# Nanobody design against a Campylobacter cation transporter

The target was a cation transporter from Campylobacter, possibly just one domain of it.

Target sequence: MIQKYEISGLCCSNCAAKIEANIAKLDGVNEASINYIGMKILLDFDESKKDEILKATQNIMNKIEPGMSIKF

Starting nanobody: QVQLVESGGGLVQAGGSLRLSCAASGRTDSISGYGWFRQAPGKERESVAAIRVRDGITHYADSVKGRFTISRDNSKNTVYLQMNSLKPEDTAVYYCAADLESESESEPDEIYWGQGTQVTVSS

Computed backbone of the complex, before any changes:
Amino acid sequence: MIQKYEISGLCCSNCAAKIEANIAKLDGVNEASINYIGMKILLDFDESKKDEILKATQNIMNKIEPGMSIKF
Amino acid sequence: QVQLVESGGGLVQAGGSLRLSCAASGRTDSISGYGWFRQAPGKERESVAAIRVRDGITHYADSVKGRFTISRDNSKNTVYLQMNSLKPEDTAVYYCAADLESESESEPDEIYWGQGTQVTVSS
């Protein structure tokens, strides 16, 4: 399934690339793409694993960019 | 179906200031955000700043925080980049970009780009 979520607090494209790469490694994730301009993340993922993927996504963001937030 | 036209670039001495403008036309009611990007010769295009239309929240690259300010004129579909305390490292082509919000949550937004404006900072 493809879903877009609002994000805030992202400071640079290097941080965005790190976050995308780490999310893309999660089991069941096909694509993770941060839209710096729209301040959103697009996730394409296995719907049956939604809760684990969203929790892991938030953990990855908090570790790489502590000031960042995401709205599920 | 959005056009973006940048202006305000030029040559300036280190420590100086420039103000870039980006005028949007076309389907401007669908724009959810504006951004400024830059690309120096031999380097990848990098994000500089962004502003969200709905609430005015801004993001800045670390290299420009405290020196650059993105702002928007709500009535004119125009976004600005005020660049202060310019350094030779800021020399680049600066691009305006707009995110057009898709009507479906499951579809990616479309990103529109201007043609760019050259900023050259001499030491």
């Amino acid at each position: 399934m493809i879903q877009k979520y609002e994000i805030s607090g992202l400071c640079c494209s290097n941080c965005a690339a790190k976050i995308e790469a780490n999310i893309a490694k999660l089991d069941g994730v096909n694509e993770a793409s941060i839209n710096y301009i729209g301040m959103k993340i697009l996730l394409d993922f296995d719907e049956s694993k939604k809760d684990e993927i969203l929790k892991a996504t938030q953990n990855i963001m908090n570790k790489i960019e502590p000031g960042m937030s995401i709205k599920f | 179906q959005v056009q973006l036209v940048e202006s305000g670039g030029g040559l300036v001495q280190a420590g100086g200031s420039l103000r870039l403008s980006c005028a949007a036309s076309g389907r401007t009611d669908s724009i959810s955000g504006y951004g400024w990007f830059r690309q120096a010769p031999g380097k990848e295009r990098e994000s500089v700043a962004a502003i969200r239309v709905r609430d005015g929240i801004t993001h800045y690259a670390d290299s420009v925080k405290g020196r650059f300010t993105i702002s928007r004129d709500n009535s004119k579909n125009t976004v600005y980049l005020q660049m202060n305390s310019l350094k030779p490292e800021d020399t680049a082509v600066y691009y305006c970009a707009a995110d057009l919000e898709s009507e479906s949550e499951s579809e990616p937004d479309e990103i529109y780009w201007g043609q760019g404006t050259q900023v050259t900072v001499s030491s």

The site was a face of strands and loops, with charged Lys4, Glu6 and Lys40 beside a stretch formed by Asn35, Tyr36, Ile37, Gly38 and Met39. The nanobody met it mainly with CDR2, CDR3 and neighbouring framework residues. Numbering is sequential along each chain and follows no antibody scheme.

All structures and outcomes here came from computation, with no affinity measured. Each round swapped residues in the incumbent, the best nanobody up to that point, and was judged against it.

## 1. D99Q and S106R

With D99Q and S106R in CDR3, predicted affinity fell steeply. Binder Asp99 had formed a salt bridge to target Lys40, hydrogen-bonded to Asn35 and rested against Ile37 and Gly38, while binder Ser106 only grazed target Ile2. The variant could not be placed reliably, leaving the cause unclear.

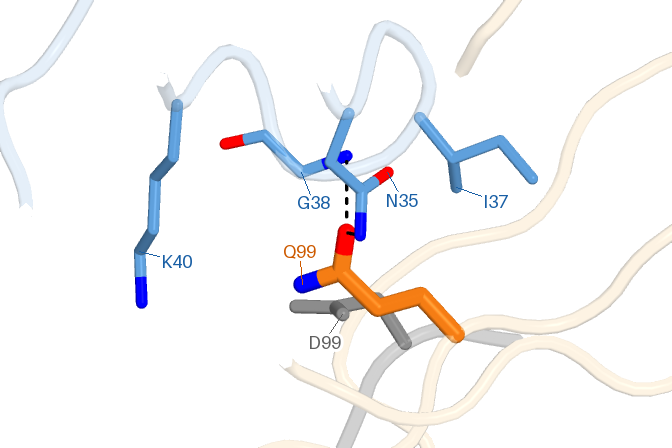
D99Q near target Asn35, Ile37, Gly38 and Lys40, with the old side chain gray, the new one orange and target residues blue. In every panel, a dashed line is a polar contact in that particular model; the text goes by what most predictions agree on, which may be fewer bonds.

## 2. Y34H and G35F

The CDR1 swaps Y34H and G35F were predicted to weaken binding greatly. Both original residues had only brushed target Ile37, and no dependable complex emerged. A phenyl ring may not fit where glycine sat, though the histidine could also have been responsible.

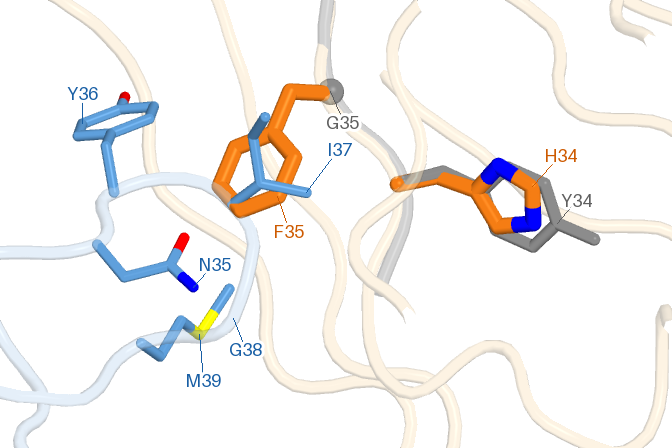
G35F and Y34H, laid onto the earlier design's pose, beside target Asn35 through Met39.

## 3. D99G

D99G in CDR3 was predicted to bind more tightly and became the incumbent. Glycine gave up the aspartate's bonds to target Lys40 and Asn35, and the interface rearranged. Binder Ser32 gained a hydrogen bond to the target's Gly38 backbone, and binder Phe37 met target Tyr36. Binder Ser47 traded target Ser13 and Tyr36 for Leu10, and binder Ala50 also left Tyr36. Removing a side chain may have let the surfaces settle together, outweighing the lost salt bridge.

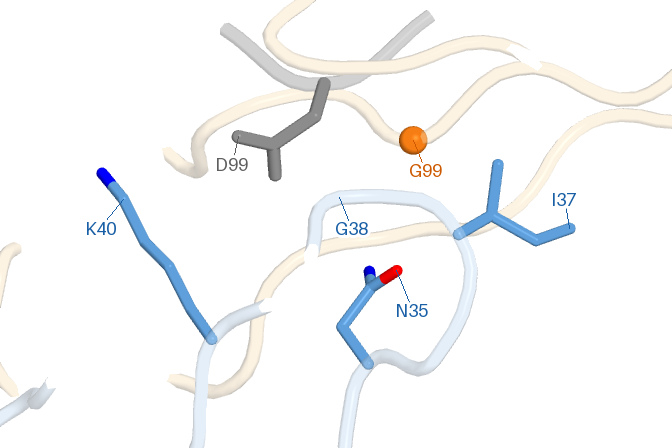
D99G near target Asn35, Ile37, Gly38 and Lys40.

## 4. A50G and R54L

Predicted affinity dropped sharply with A50G and R54L in CDR2. Binder Ala50 had lain at the fringe of target Leu10 and Met39, and binder Arg54 had paired with target Glu6. Leucine cannot make that salt bridge, a plausible cost, but the pose was too uncertain to tell.

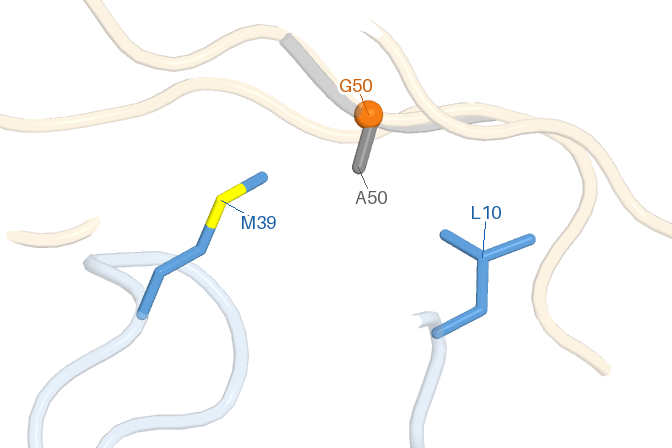
A50G near target Leu10 and Met39.

## 5. I111A

I111A in CDR3 left predicted affinity about level, and the incumbent stayed. Isoleucine had nestled against target Asn35, Tyr36 and Ile37, whereas alanine only skimmed Asn35 and Ile37. Binder Arg54 also came near the like-charged target Lys71. The isoleucine's bulk appeared dispensable.

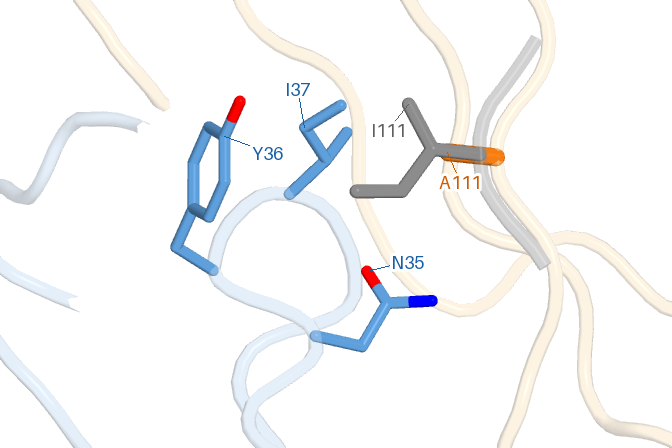
I111A beside target Asn35, Tyr36 and Ile37.

## 6. A98Y and E105F

A98Y and E105F, both in CDR3, were predicted to bind far worse. Binder Ala98 had made slight contact with target Ile37, and binder Glu105 with target Ile2, Lys4 and Leu42. Either new ring might have disturbed the loop, but there was no trustworthy pose to show it.

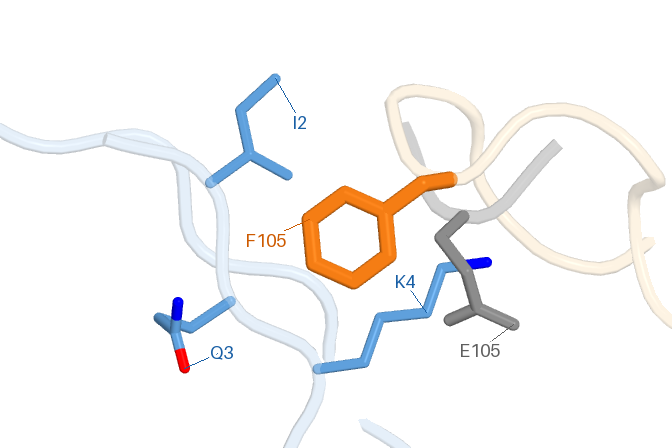
E105F near target Ile2, Gln3 and Lys4.

## 7. A50Y and D109G

Combining A50Y in CDR2 with D109G in CDR3 was predicted to weaken binding severely. The tyrosine lay against target Leu10, Tyr36 and Met39, and binder Ser104 gained a backbone hydrogen bond to target Lys4. However, glycine lost the aspartate's salt bridge to Lys4 and its packing against Asn35. Binder Ser47 left target Leu10, and binder Arg52 lost hydrogen bonds to target Ile7 and Ser8. The added aromatic contact apparently could not offset these losses.

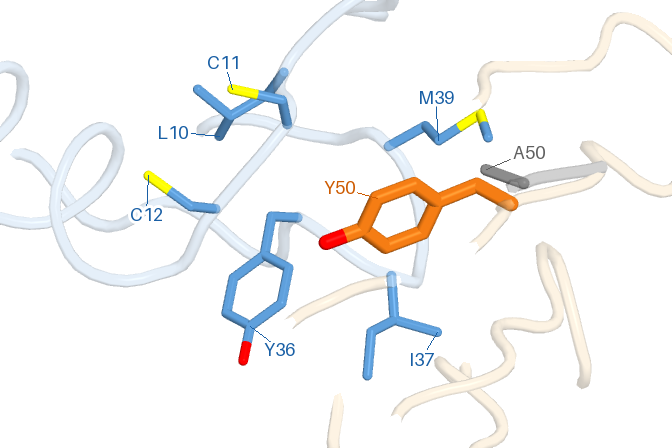
A50Y among target Leu10, Cys11, Cys12, Tyr36, Ile37 and Met39.

## 8. S104E and E105K

Predicted affinity rose with S104E and E105K in CDR3, and both were carried forward. Binder position 104 remained marginal to target Lys4, while position 105 went from glancing contacts to a backbone hydrogen bond with it. Since that bond used the binder's main chain, loop shape may have mattered more than charge. Neither swap was tested alone.

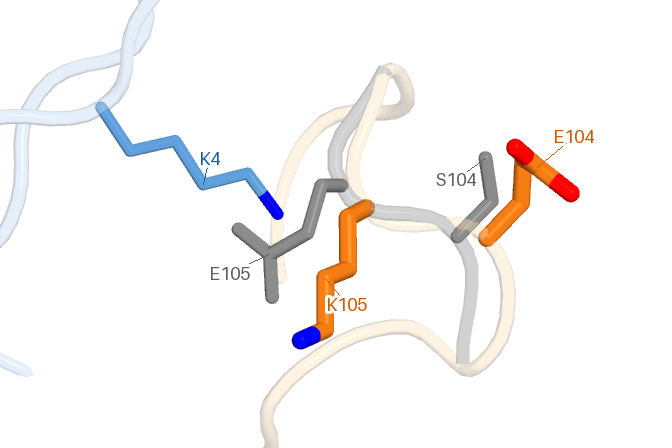
E105K and S104E near target Lys4.

## 9. R52Q

The CDR2 swap R52Q was predicted to bind much more weakly. Arginine had formed a salt bridge with target Glu6, hydrogen-bonded to Ser8 and the Ile7 backbone, and leaned on Glu6 and Met39. Glutamine kept only the Ile7 and Met39 contacts, and binder Arg54 approached target Lys71. Losing the positive charge beside Glu6 was a likely cause.

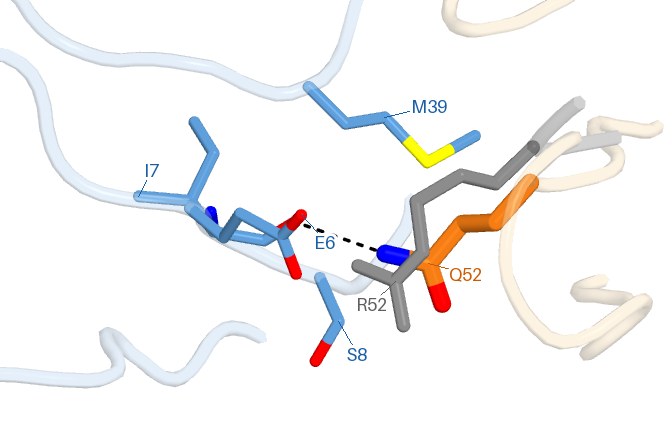
R52Q with target Glu6, Ile7, Ser8 and Met39.

## 10. R52K

R52K made little difference to predicted affinity and was not adopted. Lysine preserved the salt bridge to target Glu6 and the Ile7 and Met39 contacts, exchanging the Ser8 hydrogen bond for one to the Met39 backbone. Binder His59 slipped off target Met39. Taken with glutamine, this suggested that a long, positive side chain mattered more than the Ser8 bond.

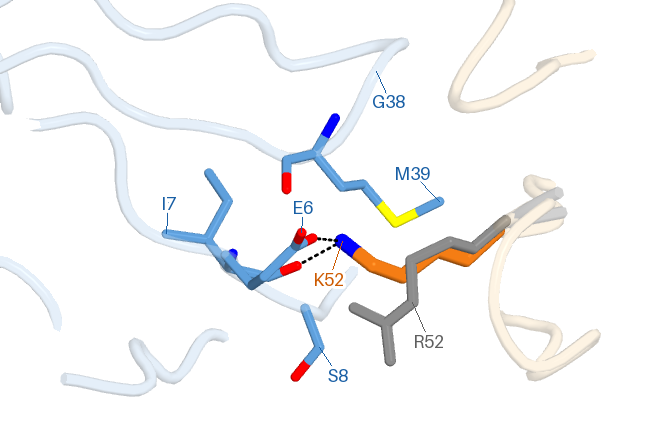
R52K with target Glu6, Ile7, Ser8, Gly38 and Met39.

## 11. S32R and G35L

S32R and G35L in CDR1 were predicted to bind considerably worse. Arginine lay against target Gly38 without the serine's hydrogen bond, and leucine pressed against target Tyr36 and Ile37. Binder Ser47 gained a bond to the target's Cys11 backbone, but binder Phe37 lost target Ile37, and binder Arg52 lost its Glu6 packing and Ser8 bond. Bulk at position 35 may have displaced its neighbours, consistent with round 2, though neither round isolated it.

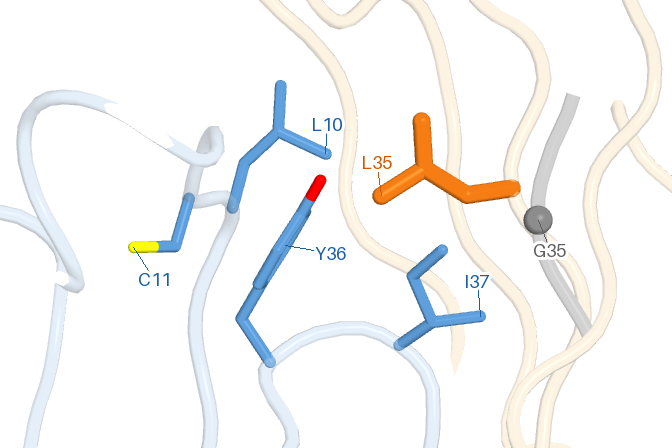
G35L near target Leu10, Cys11, Tyr36 and Ile37.

## 12. I51H and S106V

With I51H in CDR2 and S106V in CDR3, the nanobody was predicted to bind more weakly. Histidine, like isoleucine, scarcely reached target Met39, and valine sat against target Ile2 as serine had. The contacts did not explain the decline.

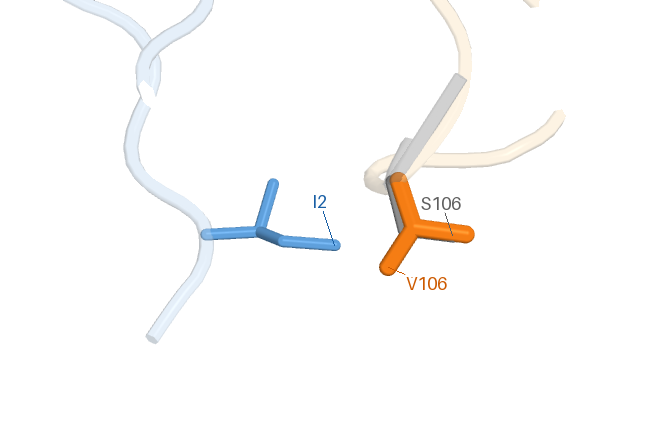
S106V beside target Ile2.

## 13. E110D

After E110D in CDR3, predicted binding was essentially unchanged, so glutamate remained. Both residues hydrogen-bonded to target Asn35 through their backbone, which probably made side-chain length unimportant.

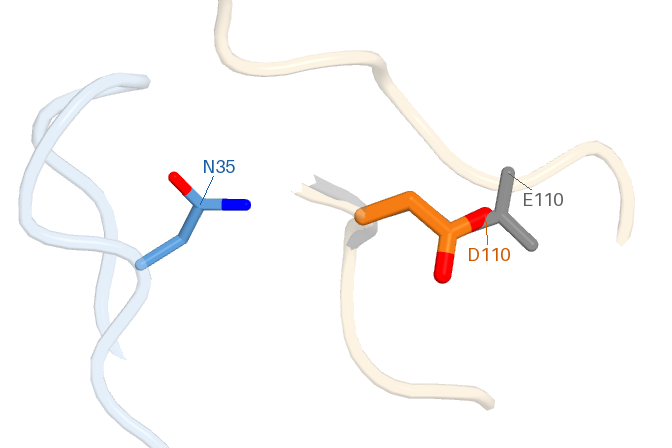
E110D beside target Asn35.

## 14. E107S

E107S in CDR3 was predicted to bind about as well as the incumbent, which was retained. The main-chain hydrogen bond to target Lys4 survived, so a negative charge here seemed unnecessary.

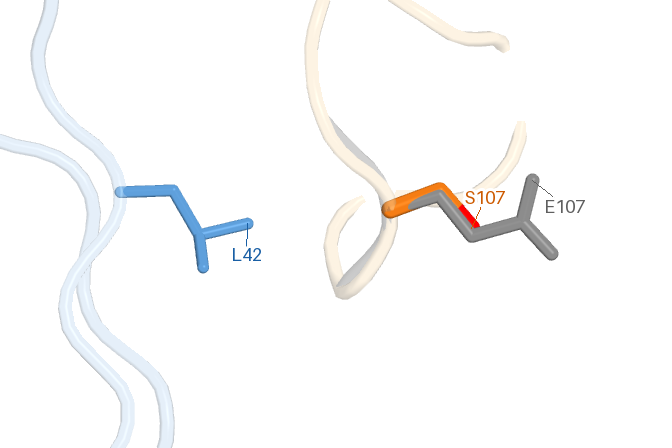
E107S near target Leu42.

## 15. R54S and D109N

Predicted affinity fell with R54S in CDR2 and D109N in CDR3. Serine reduced the salt bridge with target Glu6 to a hydrogen bond. Asparagine lost the bridge to target Lys4, although it hydrogen-bonded to Ser33 and the Ile34 and Asn35 backbones. Binder Ser32 settled against target Gly38, while binder Arg52 left target Glu6 and neared Lys71. Neutral bonds seemed to be incomplete substitutes for the charge pairs.

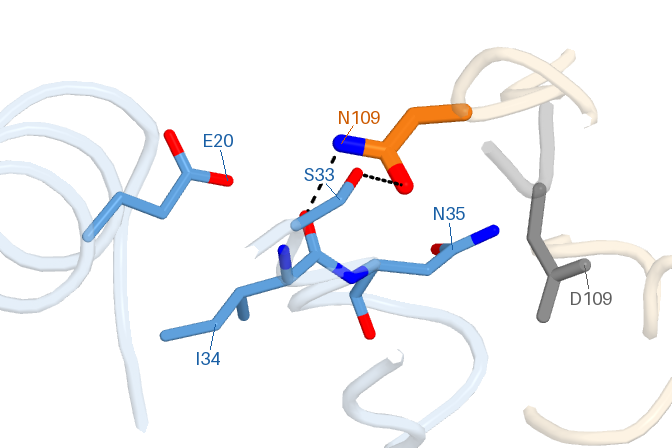
D109N, with the old binder laid onto the new pose, near target Glu20, Ser33, Ile34 and Asn35.

## 16. R52W and E101M

R52W in CDR2 and E101M in CDR3 were predicted to weaken binding drastically. Tryptophan retained only the contact with target Met39, and methionine gave up the glutamate's salt bridge to target Lys40. Binder His59 also lost target Ser8, and binder Lys105 its bond to target Lys4. The result fitted a need for charge at position 52, but left the methionine's share unknown.

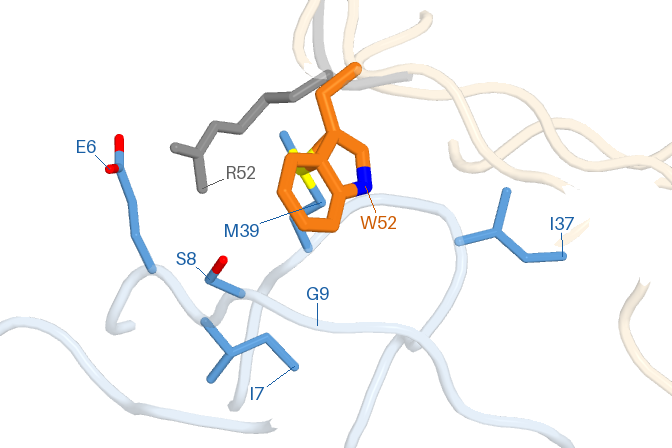
R52W near target Glu6, Ile7, Ser8, Gly9, Ile37 and Met39.

## 17. E107D and I111M

The CDR3 pair E107D and I111M was predicted to bind better and entered the incumbent. Aspartate kept the backbone hydrogen bond to target Lys4, and methionine covered target Asn35, Tyr36 and Ile37 as isoleucine had. Flexible methionine might have fitted more snugly, but the unchanged contacts credited neither swap.

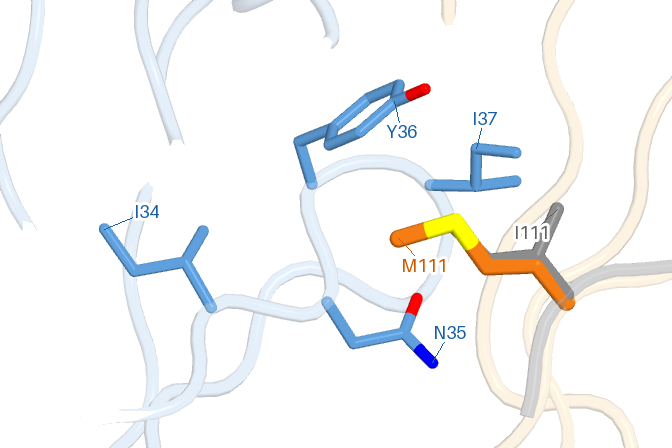
I111M beside target Ile34, Asn35, Tyr36 and Ile37.

## 18. K105R

K105R in CDR3 brought a large fall in predicted affinity. Arginine kept both the positive charge and the backbone bond to target Lys4. Binder Arg52 lost its hydrogen bond to target Ser8, but round 10 had tolerated that, so the size of the drop went unexplained.

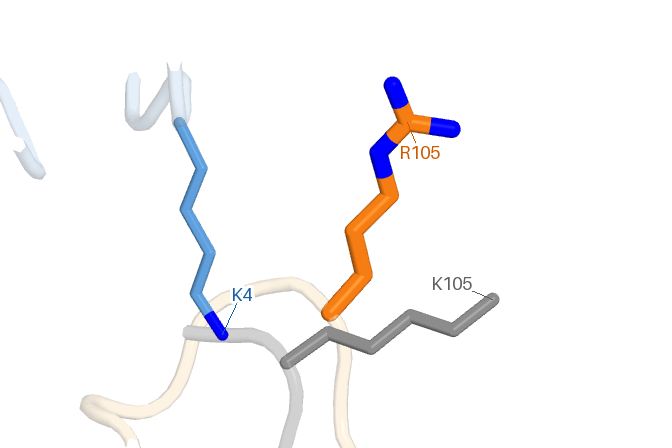
K105R beside target Lys4.

## 19. I51A

I51A in CDR2 was predicted to bind far more weakly. Neither side chain did more than graze target Met39, yet neighbouring binder Arg52 lost its packing against target Glu6 and its bond to Ser8. Isoleucine may have braced CDR2 from within, a role that histidine in round 12 might also have filled poorly.

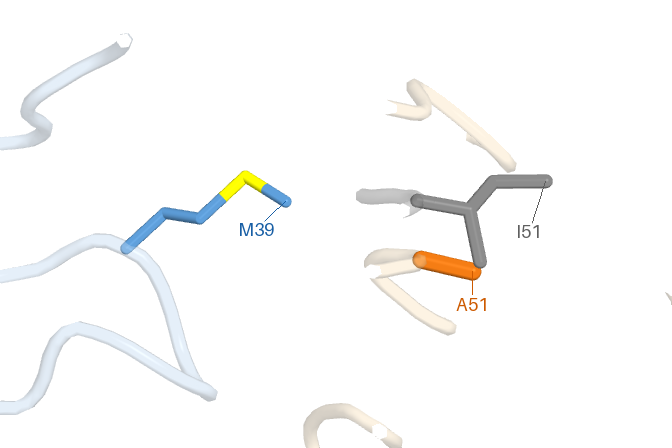
I51A near target Met39.

## The resulting design

The best design came from round 17 and carried D99G, S104E, E105K, E107D and I111M. It was predicted to bind far better than the starting nanobody, with a confidently modelled interface.

Final nanobody: QVQLVESGGGLVQAGGSLRLSCAASGRTDSISGYGWFRQAPGKERESVAAIRVRDGITHYADSVKGRFTISRDNSKNTVYLQMNSLKPEDTAVYYCAAGLESEEKSDPDEMYWGQGTQVTVSS

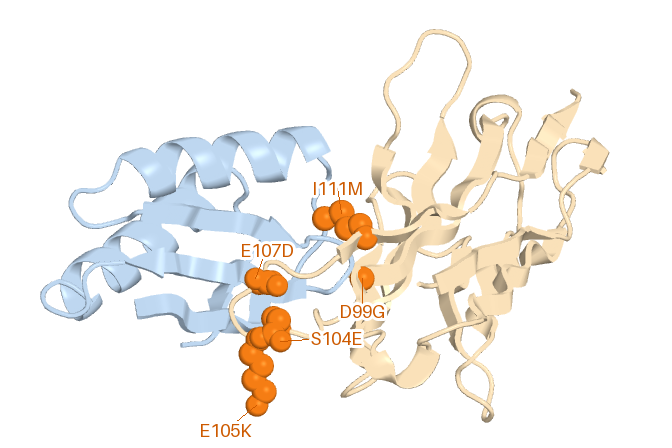
The final complex, with the target pale blue, the binder pale orange and side chains differing from the start as orange spheres.

## What this target wants

The predictions favored complementary charges on the target's strands. The clearest case was arginine or lysine at binder position 52, facing target Glu6. Binder Arg54, Asp109 and Glu101 paired with target Glu6, Lys4 and Lys40 respectively, though each was only changed alongside another residue.

Binder CDR3 also gripped through its backbone, with positions 105 and 107 bonding to target Lys4, and 109 and 110 to target Asn35. Positions 107 and 110 tolerated the small polar or acidic alternatives tried, whereas lysine was strongly favored over arginine at 105.

Binder Phe37, Ala97, Met111 and Trp113 gave target Ile37 a hydrophobic cover, although position 111 also accepted alanine. Binder His59 lay along target Ser8 to Leu10, and binder Ser32 bonded to the target's Gly38 backbone.

Within the binder, the predictions favored glycine at 99 and isoleucine at 51, despite their minimal target contact. They argued against neutralizing position 52 and, less certainly because those swaps came in pairs, against removing the other interface charges or adding bulk at 35, 50 or 98.